# Fitting a nanobody to a surface of lysines and hydrophobic side chains

The target, a DUF4325 domain-containing protein from Aquiflexum balticum, presents a site where positively charged lysines and an arginine lie among hydrophobic side chains. Burying hydrophobic surface is generally favorable, whereas stripping water from a charge is costly, and a binder here has to reconcile the two. All structures and changes in binding described below are computed predictions, not measurements.

Target sequence: MSVTSVFRLRTSVLFVVDIGLLAKKRITILCNCMTINFSHIGNILGARVLGEEIRKEISSALARNEFVTFDFSGVDFISHGFADECFGKLLLTMKIEELKKKTTFKNANTLVKRTIAFALKERLLQLKSV

Starting nanobody: QVQLQESGGGLVQAGGSLRLSCAVSGSISSIDSTGWYRQAPGKQREFVASIDSRGRTYYRDSVKGRFTISRDNAKNTVYLQMNSLKPEDTAVYYCNADLGWLSLLAGDLDYWGQGTQVTVSS

Computed backbone of the complex, before any changes:
Amino acid sequence: MSVTSVFRLRTSVLFVVDIGLLAKKRITILCNCMTINFSHIGNILGARVLGEEIRKEISSALARNEFVTFDFSGVDFISHGFADECFGKLLLTMKIEELKKKTTFKNANTLVKRTIAFALKERLLQLKSV
Amino acid sequence: QVQLQESGGGLVQAGGSLRLSCAVSGSISSIDSTGWYRQAPGKQREFVASIDSRGRTYYRDSVKGRFTISRDNAKNTVYLQMNSLKPEDTAVYYCNADLGWLSLLAGDLDYWGQGTQVTVSS
């Protein structure tokens, strides 16, 4: 078993859309979704190498047009290095607006949220044009 | 801009059930997920369950199988059905609305209810 398989939940969501004049027609839209449960790795996440490995999985899922959910329930702390490797460096290959459309985060405490935001803002400043 | 009104707390015997409700109003379209946290005396507030805008649900391991979160979009209300209650479930339960990326980038703009007490007696 790979470490990446422990992080993944794949969910297909079926949407039922009724389109009718004389008869109901249903259009089924399949959505590929992935959830990364960070607390399954640990309550404290600090390693840059771990952040890099997770970022590679995120990038792969996004390349497959999957929507990615970052679940931080049960995570007490992440380091700046982890946050930069996992999330900040995504901005080296995609714009923040694209990342916002294809991902979300859930259940993160205030400290974790601020650490992620700081890493993203640092990269945005680095990429800012003159 | 988001208002949360909790109801349904109370005293119940172990093994019993309660249903918590969280009526959501205001800028509902901006909410990424709605959920429940709880805080027992002397403990940190902890995640219980949440439901996101796509309908996916998330549970703390210790409540999985006993608690069910759901949403009624017509009433803009999120429910937490709590079955097989144990004394360890005793806490103040808070409804929370997380705005996702907006909460993150705008400096942690989560919305919280006032809390409702759940007491499970033996």

Residues are numbered sequentially along each chain, not by an antibody scheme. At the start, the binder's CDR1 and CDR2 loops meet the target's strands around K106, while its CDR3 loop reaches the helical surface around target K113. Each step edits the running best and is compared with it.

## CDR1 and CDR3

Step 1 pairs S33T in CDR1 with L104A in CDR3. Binder S33 only grazes target K106, while binder L104 rests against target F105, K113 and I116. The result is a predicted gain, and both edits enter the running best.

The new threonine hydrogen-bonds to target K106, and the alanine makes no lasting contact. The pose also shifts: binder L102 now lies against target F105 and K113, and binder W101 adds a hydrogen bond to the backbone of target K100. One leucine appears to take over from another, but the gain cannot be assigned to either edit alone.

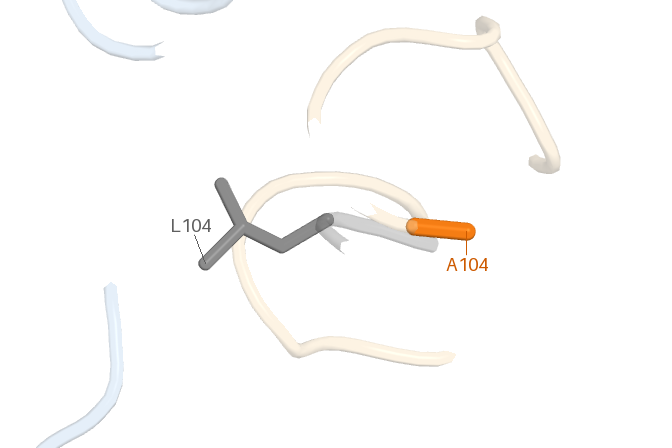
L104A, with the old binder laid onto the new pose, the old side chain gray and the new one orange; target residues, blue in close-ups, are too distant to be drawn here. Here and below, any dashes link polar atoms that lie close in one sampled model; the text counts only contacts that most of the models share.

Step 2 makes W101D and D110Q in CDR3. Binder W101 nestles among target I96, L99, K100, F105 and L120 and hydrogen-bonds to target K100 and T103, while binder D110 forms a salt bridge with target K113. A large predicted loss follows, and the edits are dropped. The variant cannot be placed reliably, so its contacts are unknown. A small, charged aspartate probably suits the hydrophobic pocket poorly, though removing the charge at binder position 110 may also contribute.

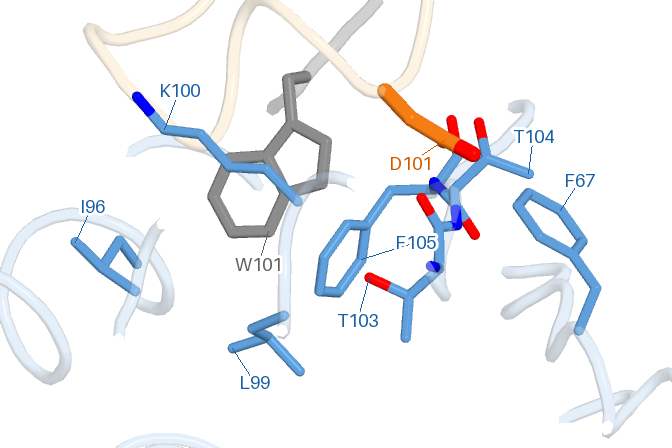
W101D laid onto the earlier design's pose, with target F67, I96, L99, K100, T103, T104 and F105.

Step 3 is S30R, at a CDR1 serine with no persistent target contact. Predicted binding is essentially unchanged, and the serine stays. The arginine finds no partner either, which suggests that this position lies outside the interface.

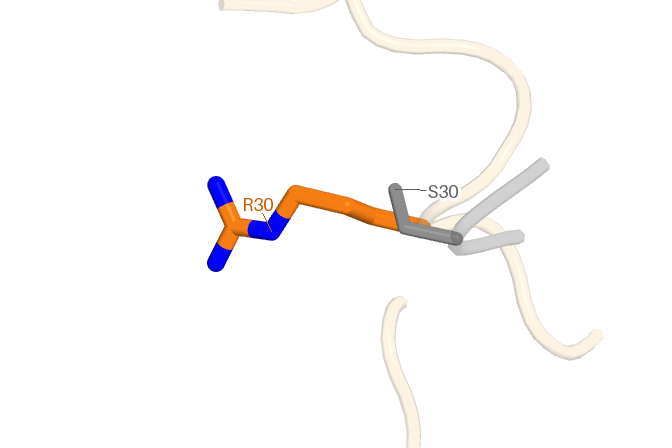
S30R, with no target residue near enough to be drawn.

Step 4 combines S103T and A104R in CDR3. Binder S103 lies against target K113 and hydrogen-bonds to it, whereas binder A104 has no stable contact. There is no clear predicted gain or loss, so the running best stands. Threonine preserves the serine's interactions, presumably because it also carries a hydroxyl close to the backbone, and the arginine stays unengaged.

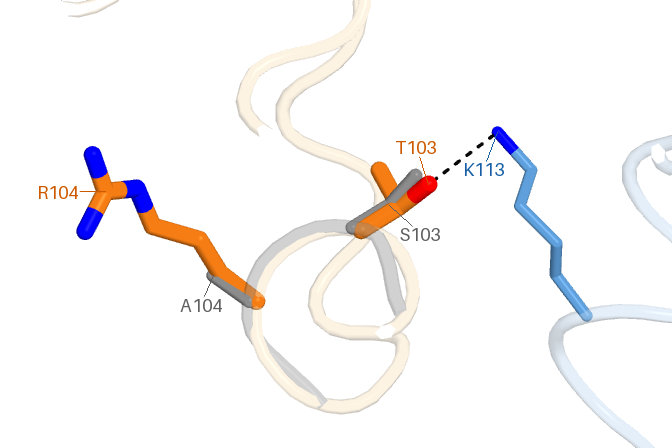
S103T and A104R, with target K113.

Step 5 introduces L105H in CDR3. Binder L105 covers target A117, L120 and K121, and its backbone hydrogen-bonds to that lysine. The predicted loss is large, and leucine is retained. No dependable pose emerges for the variant. A likely explanation is that histidine's flat, polar ring is a poor substitute for an aliphatic side chain on this largely nonpolar helix face.

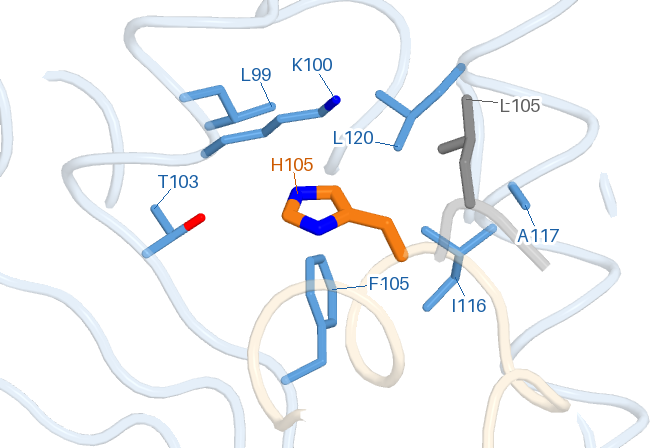
L105H laid onto the earlier design's pose, with target residues including F105, I116, A117 and L120.

In step 6, D98A replaces a CDR3 aspartate that forms a salt bridge with target K113. This brings a large predicted loss and is discarded. Alanine makes no steady contact. Although binder D110 also pairs with this lysine, it apparently cannot make up for the missing carboxylate: acids that share a partner need not be redundant.

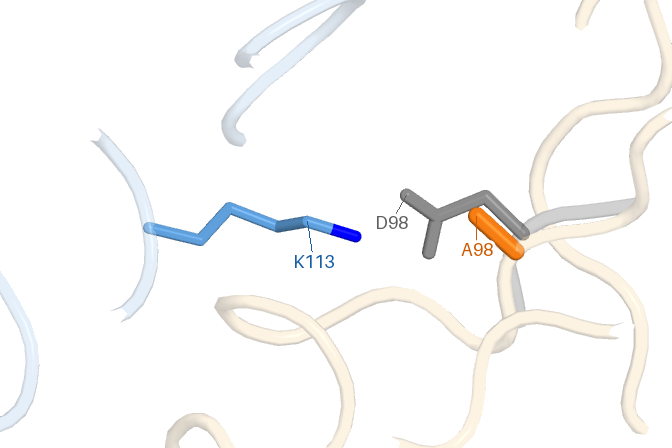
D98A, with target K113.

Step 7 joins W101Y to L105Q. The binder's tryptophan occupies the pocket around target I96, L99 and F105, and its leucine lies on target A117, L120 and K121. Together the edits give a large predicted loss, and neither is kept. The variant's placement is too uncertain for contacts to be read. Tyrosine is smaller than tryptophan and lacks its ring NH, and glutamine is more polar than leucine, so either edit or both could be responsible.

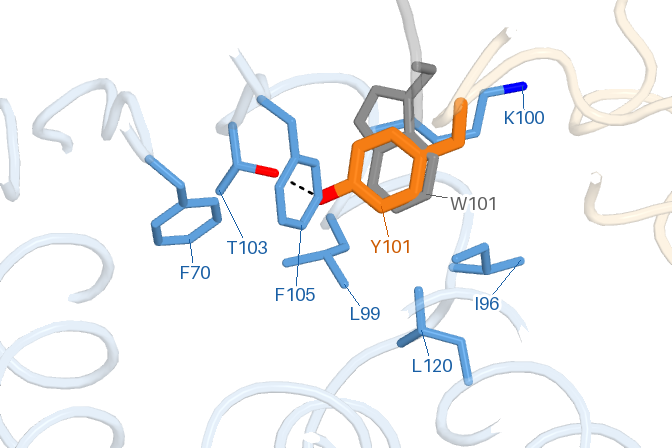
W101Y, with target F70, I96, L99, K100, T103, F105 and L120.

Step 8 tries S103N, at the binder serine that touches and hydrogen-bonds to target K113. The outcome is a predicted loss, leaving the running best as it is. Asparagine still touches the lysine, but the hydrogen bond is gone. Since threonine keeps that bond in step 4, the position seems to suit a short hydroxyl side chain better than a longer amide.

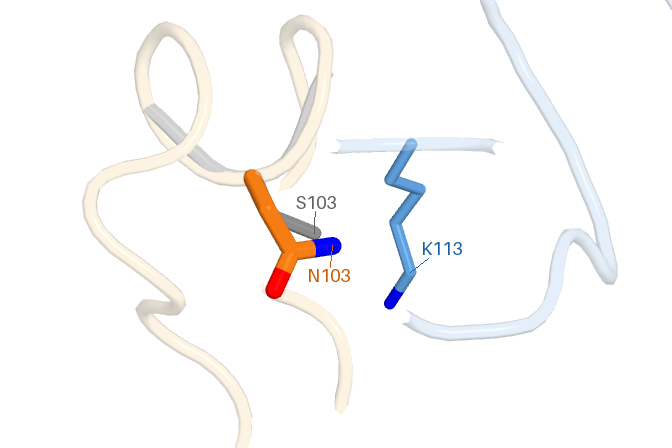
S103N, with target K113.

Step 9 makes L105D, at the binder leucine resting on target A117, L120 and K121. A large predicted loss rules it out, and the variant has no trustworthy pose. An acid might in principle pair with target K121, but histidine, aspartate and glutamine (the last in a paired edit) all accompany large predicted losses here. The common thread is probably the removal of hydrophobic packing.

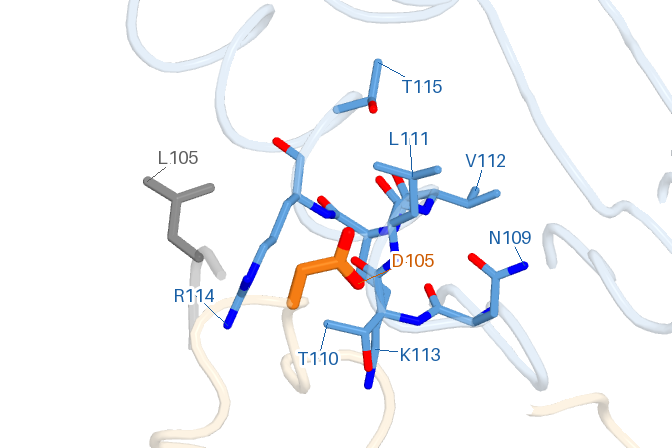
L105D laid onto the earlier design's pose, with target residues N109 through T115.

## Around the target's K106 and N107

Step 10 is S50N in CDR2, where the serine hydrogen-bonds to target N107. It produces a large predicted loss and is not carried forward.

Asparagine only brushes target K106 and N107, and other contacts rearrange. Binder F47 leaves target S73, binder Y58 leaves target D71, and binder R56 moves from near target K106 onto target F67. Binder D32 gains a hydrogen bond to target T104, and binder D108 meets target R114. The larger side chain may not fit where serine does, unsettling the surrounding interface.

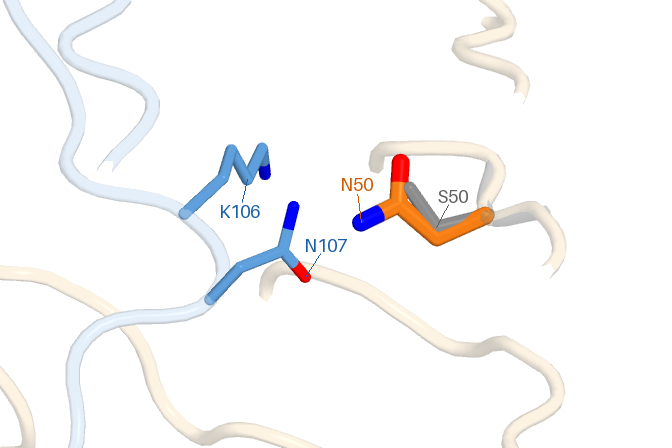
S50N, with the old binder laid onto the new pose, beside target K106 and N107.

Step 11 couples D32M in CDR1 with D110E in CDR3. These aspartates form salt bridges with target K106 and K113, respectively. The pair yields a predicted loss and is set aside. Methionine has no lasting contact, whereas glutamate keeps the bridge to target K113 and adds a hydrogen bond to target T110. The missing bridge to target K106 is thus the likelier cause, though this step does not separate the edits.

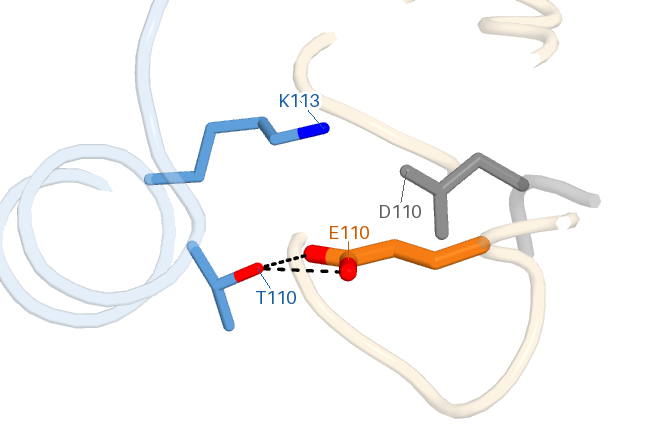
D110E, with target T110 and K113.

Step 12 makes T33S in CDR1 and D52T in CDR2. Binder T33 hydrogen-bonds to target K106, and binder D52 lies against the same lysine in a salt bridge. The prediction is a loss, so both residues stay. The restored serine has no steady contact, the new threonine scarcely reaches the lysine, and binder R56 is no longer close to it. A thinner polar network around target K106 plausibly explains the result, with each edit's share unknown.

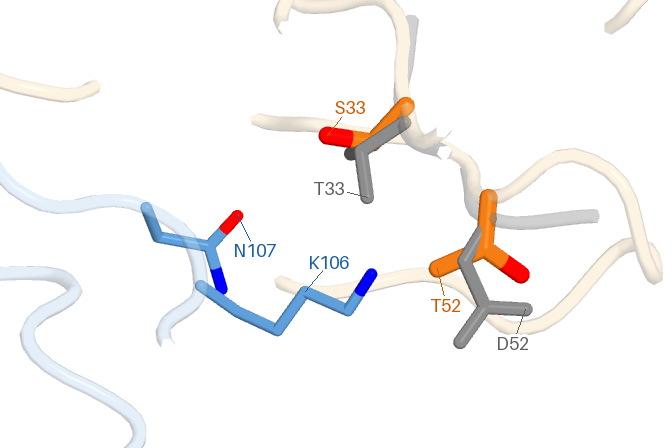
D52T and T33S, with target K106 and N107.

Step 13 introduces R56N in CDR2. Binder R56 hydrogen-bonds to target T69 in the starting design, but in the running best it sits near target K106, another positive side chain. A predicted gain makes this variant the new running best. Asparagine forms no stable target contact, so the benefit probably comes from relieving repulsion between like charges. An edit can help without adding any interaction.

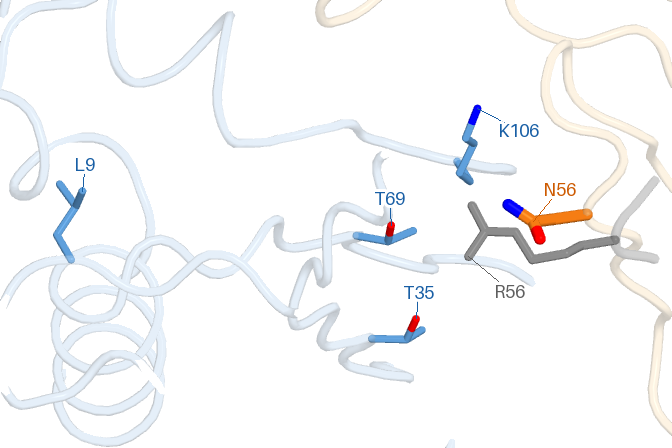
R56N, with target L9, T35, T69 and K106.

## The helix face and the neighboring strand

Step 14 is L102K in CDR3, at a leucine seated against target F105, K113, I116 and A117. It ends in a predicted loss, and the leucine remains.

The new lysine has no persistent contact. The hydrogen bonds from binder W101 to the target K100 backbone and from binder S103 to target K113 disappear, as does the contact of binder L105 with target A117. In exchange, binder Y37 reaches target A108 and N109, and binder W101 gains a hydrogen bond to target T103. A positive charge is probably unwelcome on a hydrophobic patch beside target K113.

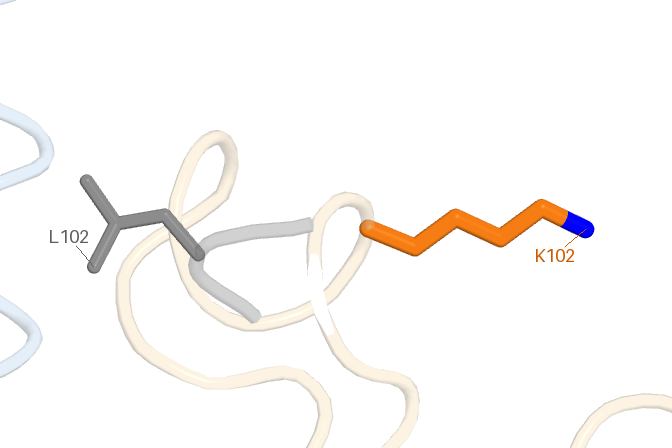
L102K, with the old binder laid onto the new pose and no target residue near enough to be drawn.

Step 15 applies D52Y to the CDR2 aspartate that touches target K106 and pairs with its charge. The edit incurs a large predicted loss and is dropped. Tyrosine still lies against the lysine but cannot form a salt bridge. Binder D32 and T33 also lose their bonds to that lysine, and binder F47 leaves target S73, although binder W101 gains a hydrogen bond to target T103. As in step 12, losing the acid likely matters, and the bulky ring may also displace its neighbors.

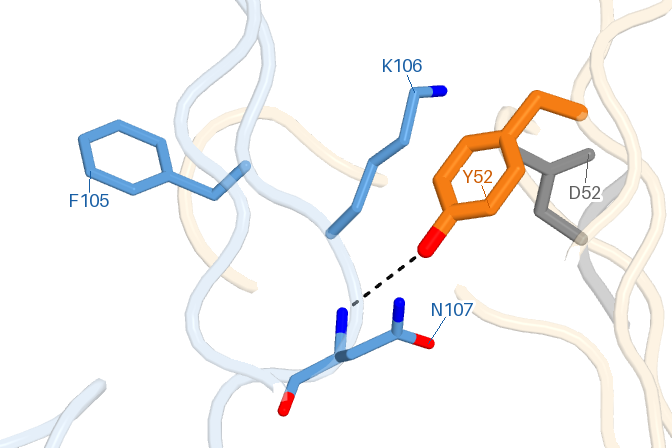
D52Y, with target F105, K106 and N107.

Step 16 makes L102I, at the binder leucine contacting target F105, K113, I116 and A117. Predicted binding holds about level, and the running best is unchanged. Isoleucine keeps the contacts with target F105, I116 and A117, but not K113. Set beside the lysine variant, this suggests that hydrophobic character matters more here than exact branching.

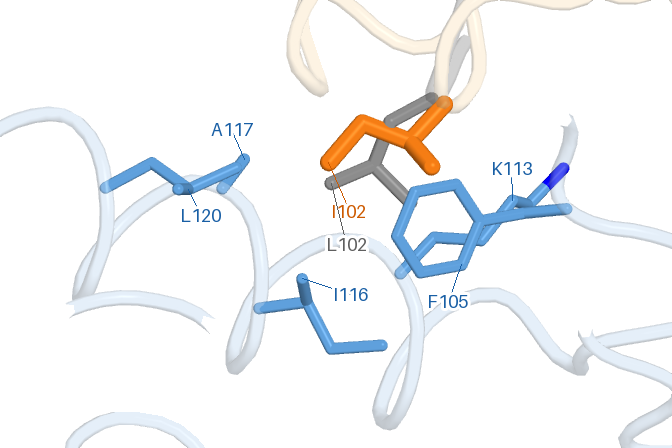
L102I, with target F105, K113, I116, A117 and L120.

## The whole interface

The best design overall carries S33T, R56N and L104A. It shows a large predicted gain over the start, with moderate confidence in its modelled interface.

Final nanobody: QVQLQESGGGLVQAGGSLRLSCAVSGSISSIDTTGWYRQAPGKQREFVASIDSRGNTYYRDSVKGRFTISRDNAKNTVYLQMNSLKPEDTAVYYCNADLGWLSALAGDLDYWGQGTQVTVSS

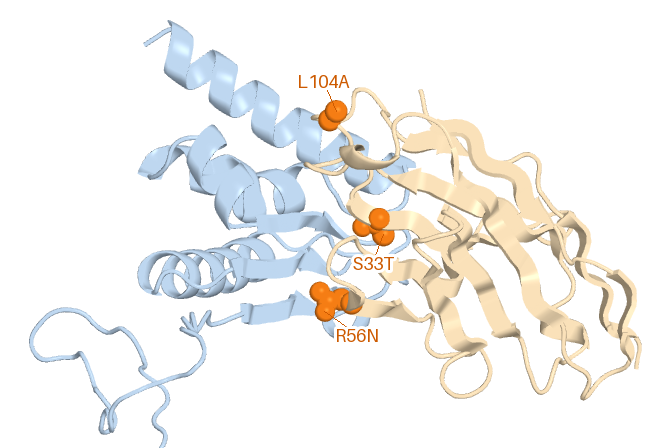
The final complex, with the target pale blue, the binder pale orange and the side chains changed by S33T, R56N and L104A as orange spheres.

The predictions favor a hydrophobic center in CDR3: tryptophan at binder position 101 for the pocket around target I96, L99 and F105, leucine or isoleucine at binder 102 against target F105, I116 and A117, and leucine at binder 105 along target A117, L120 and K121.

Around that center, they favor acids and small hydroxyl side chains. Binder D32, T33 and D52 surround target K106, while binder D98, an acid at 110 and serine or threonine at 103 engage target K113. Single edits support the roles of binder D52, D98 and S103, whereas the evidence for the others comes from paired edits. Serine at binder 50 suits target N107, and binder positions 30 and 104 appear to need no target contact.

The changes to avoid, by these predictions, are polar or charged replacements in the hydrophobic center, removal of the acids facing the lysines, asparagine in place of the hydrogen-bonding serines, and a positive charge at binder position 56 beside target K106.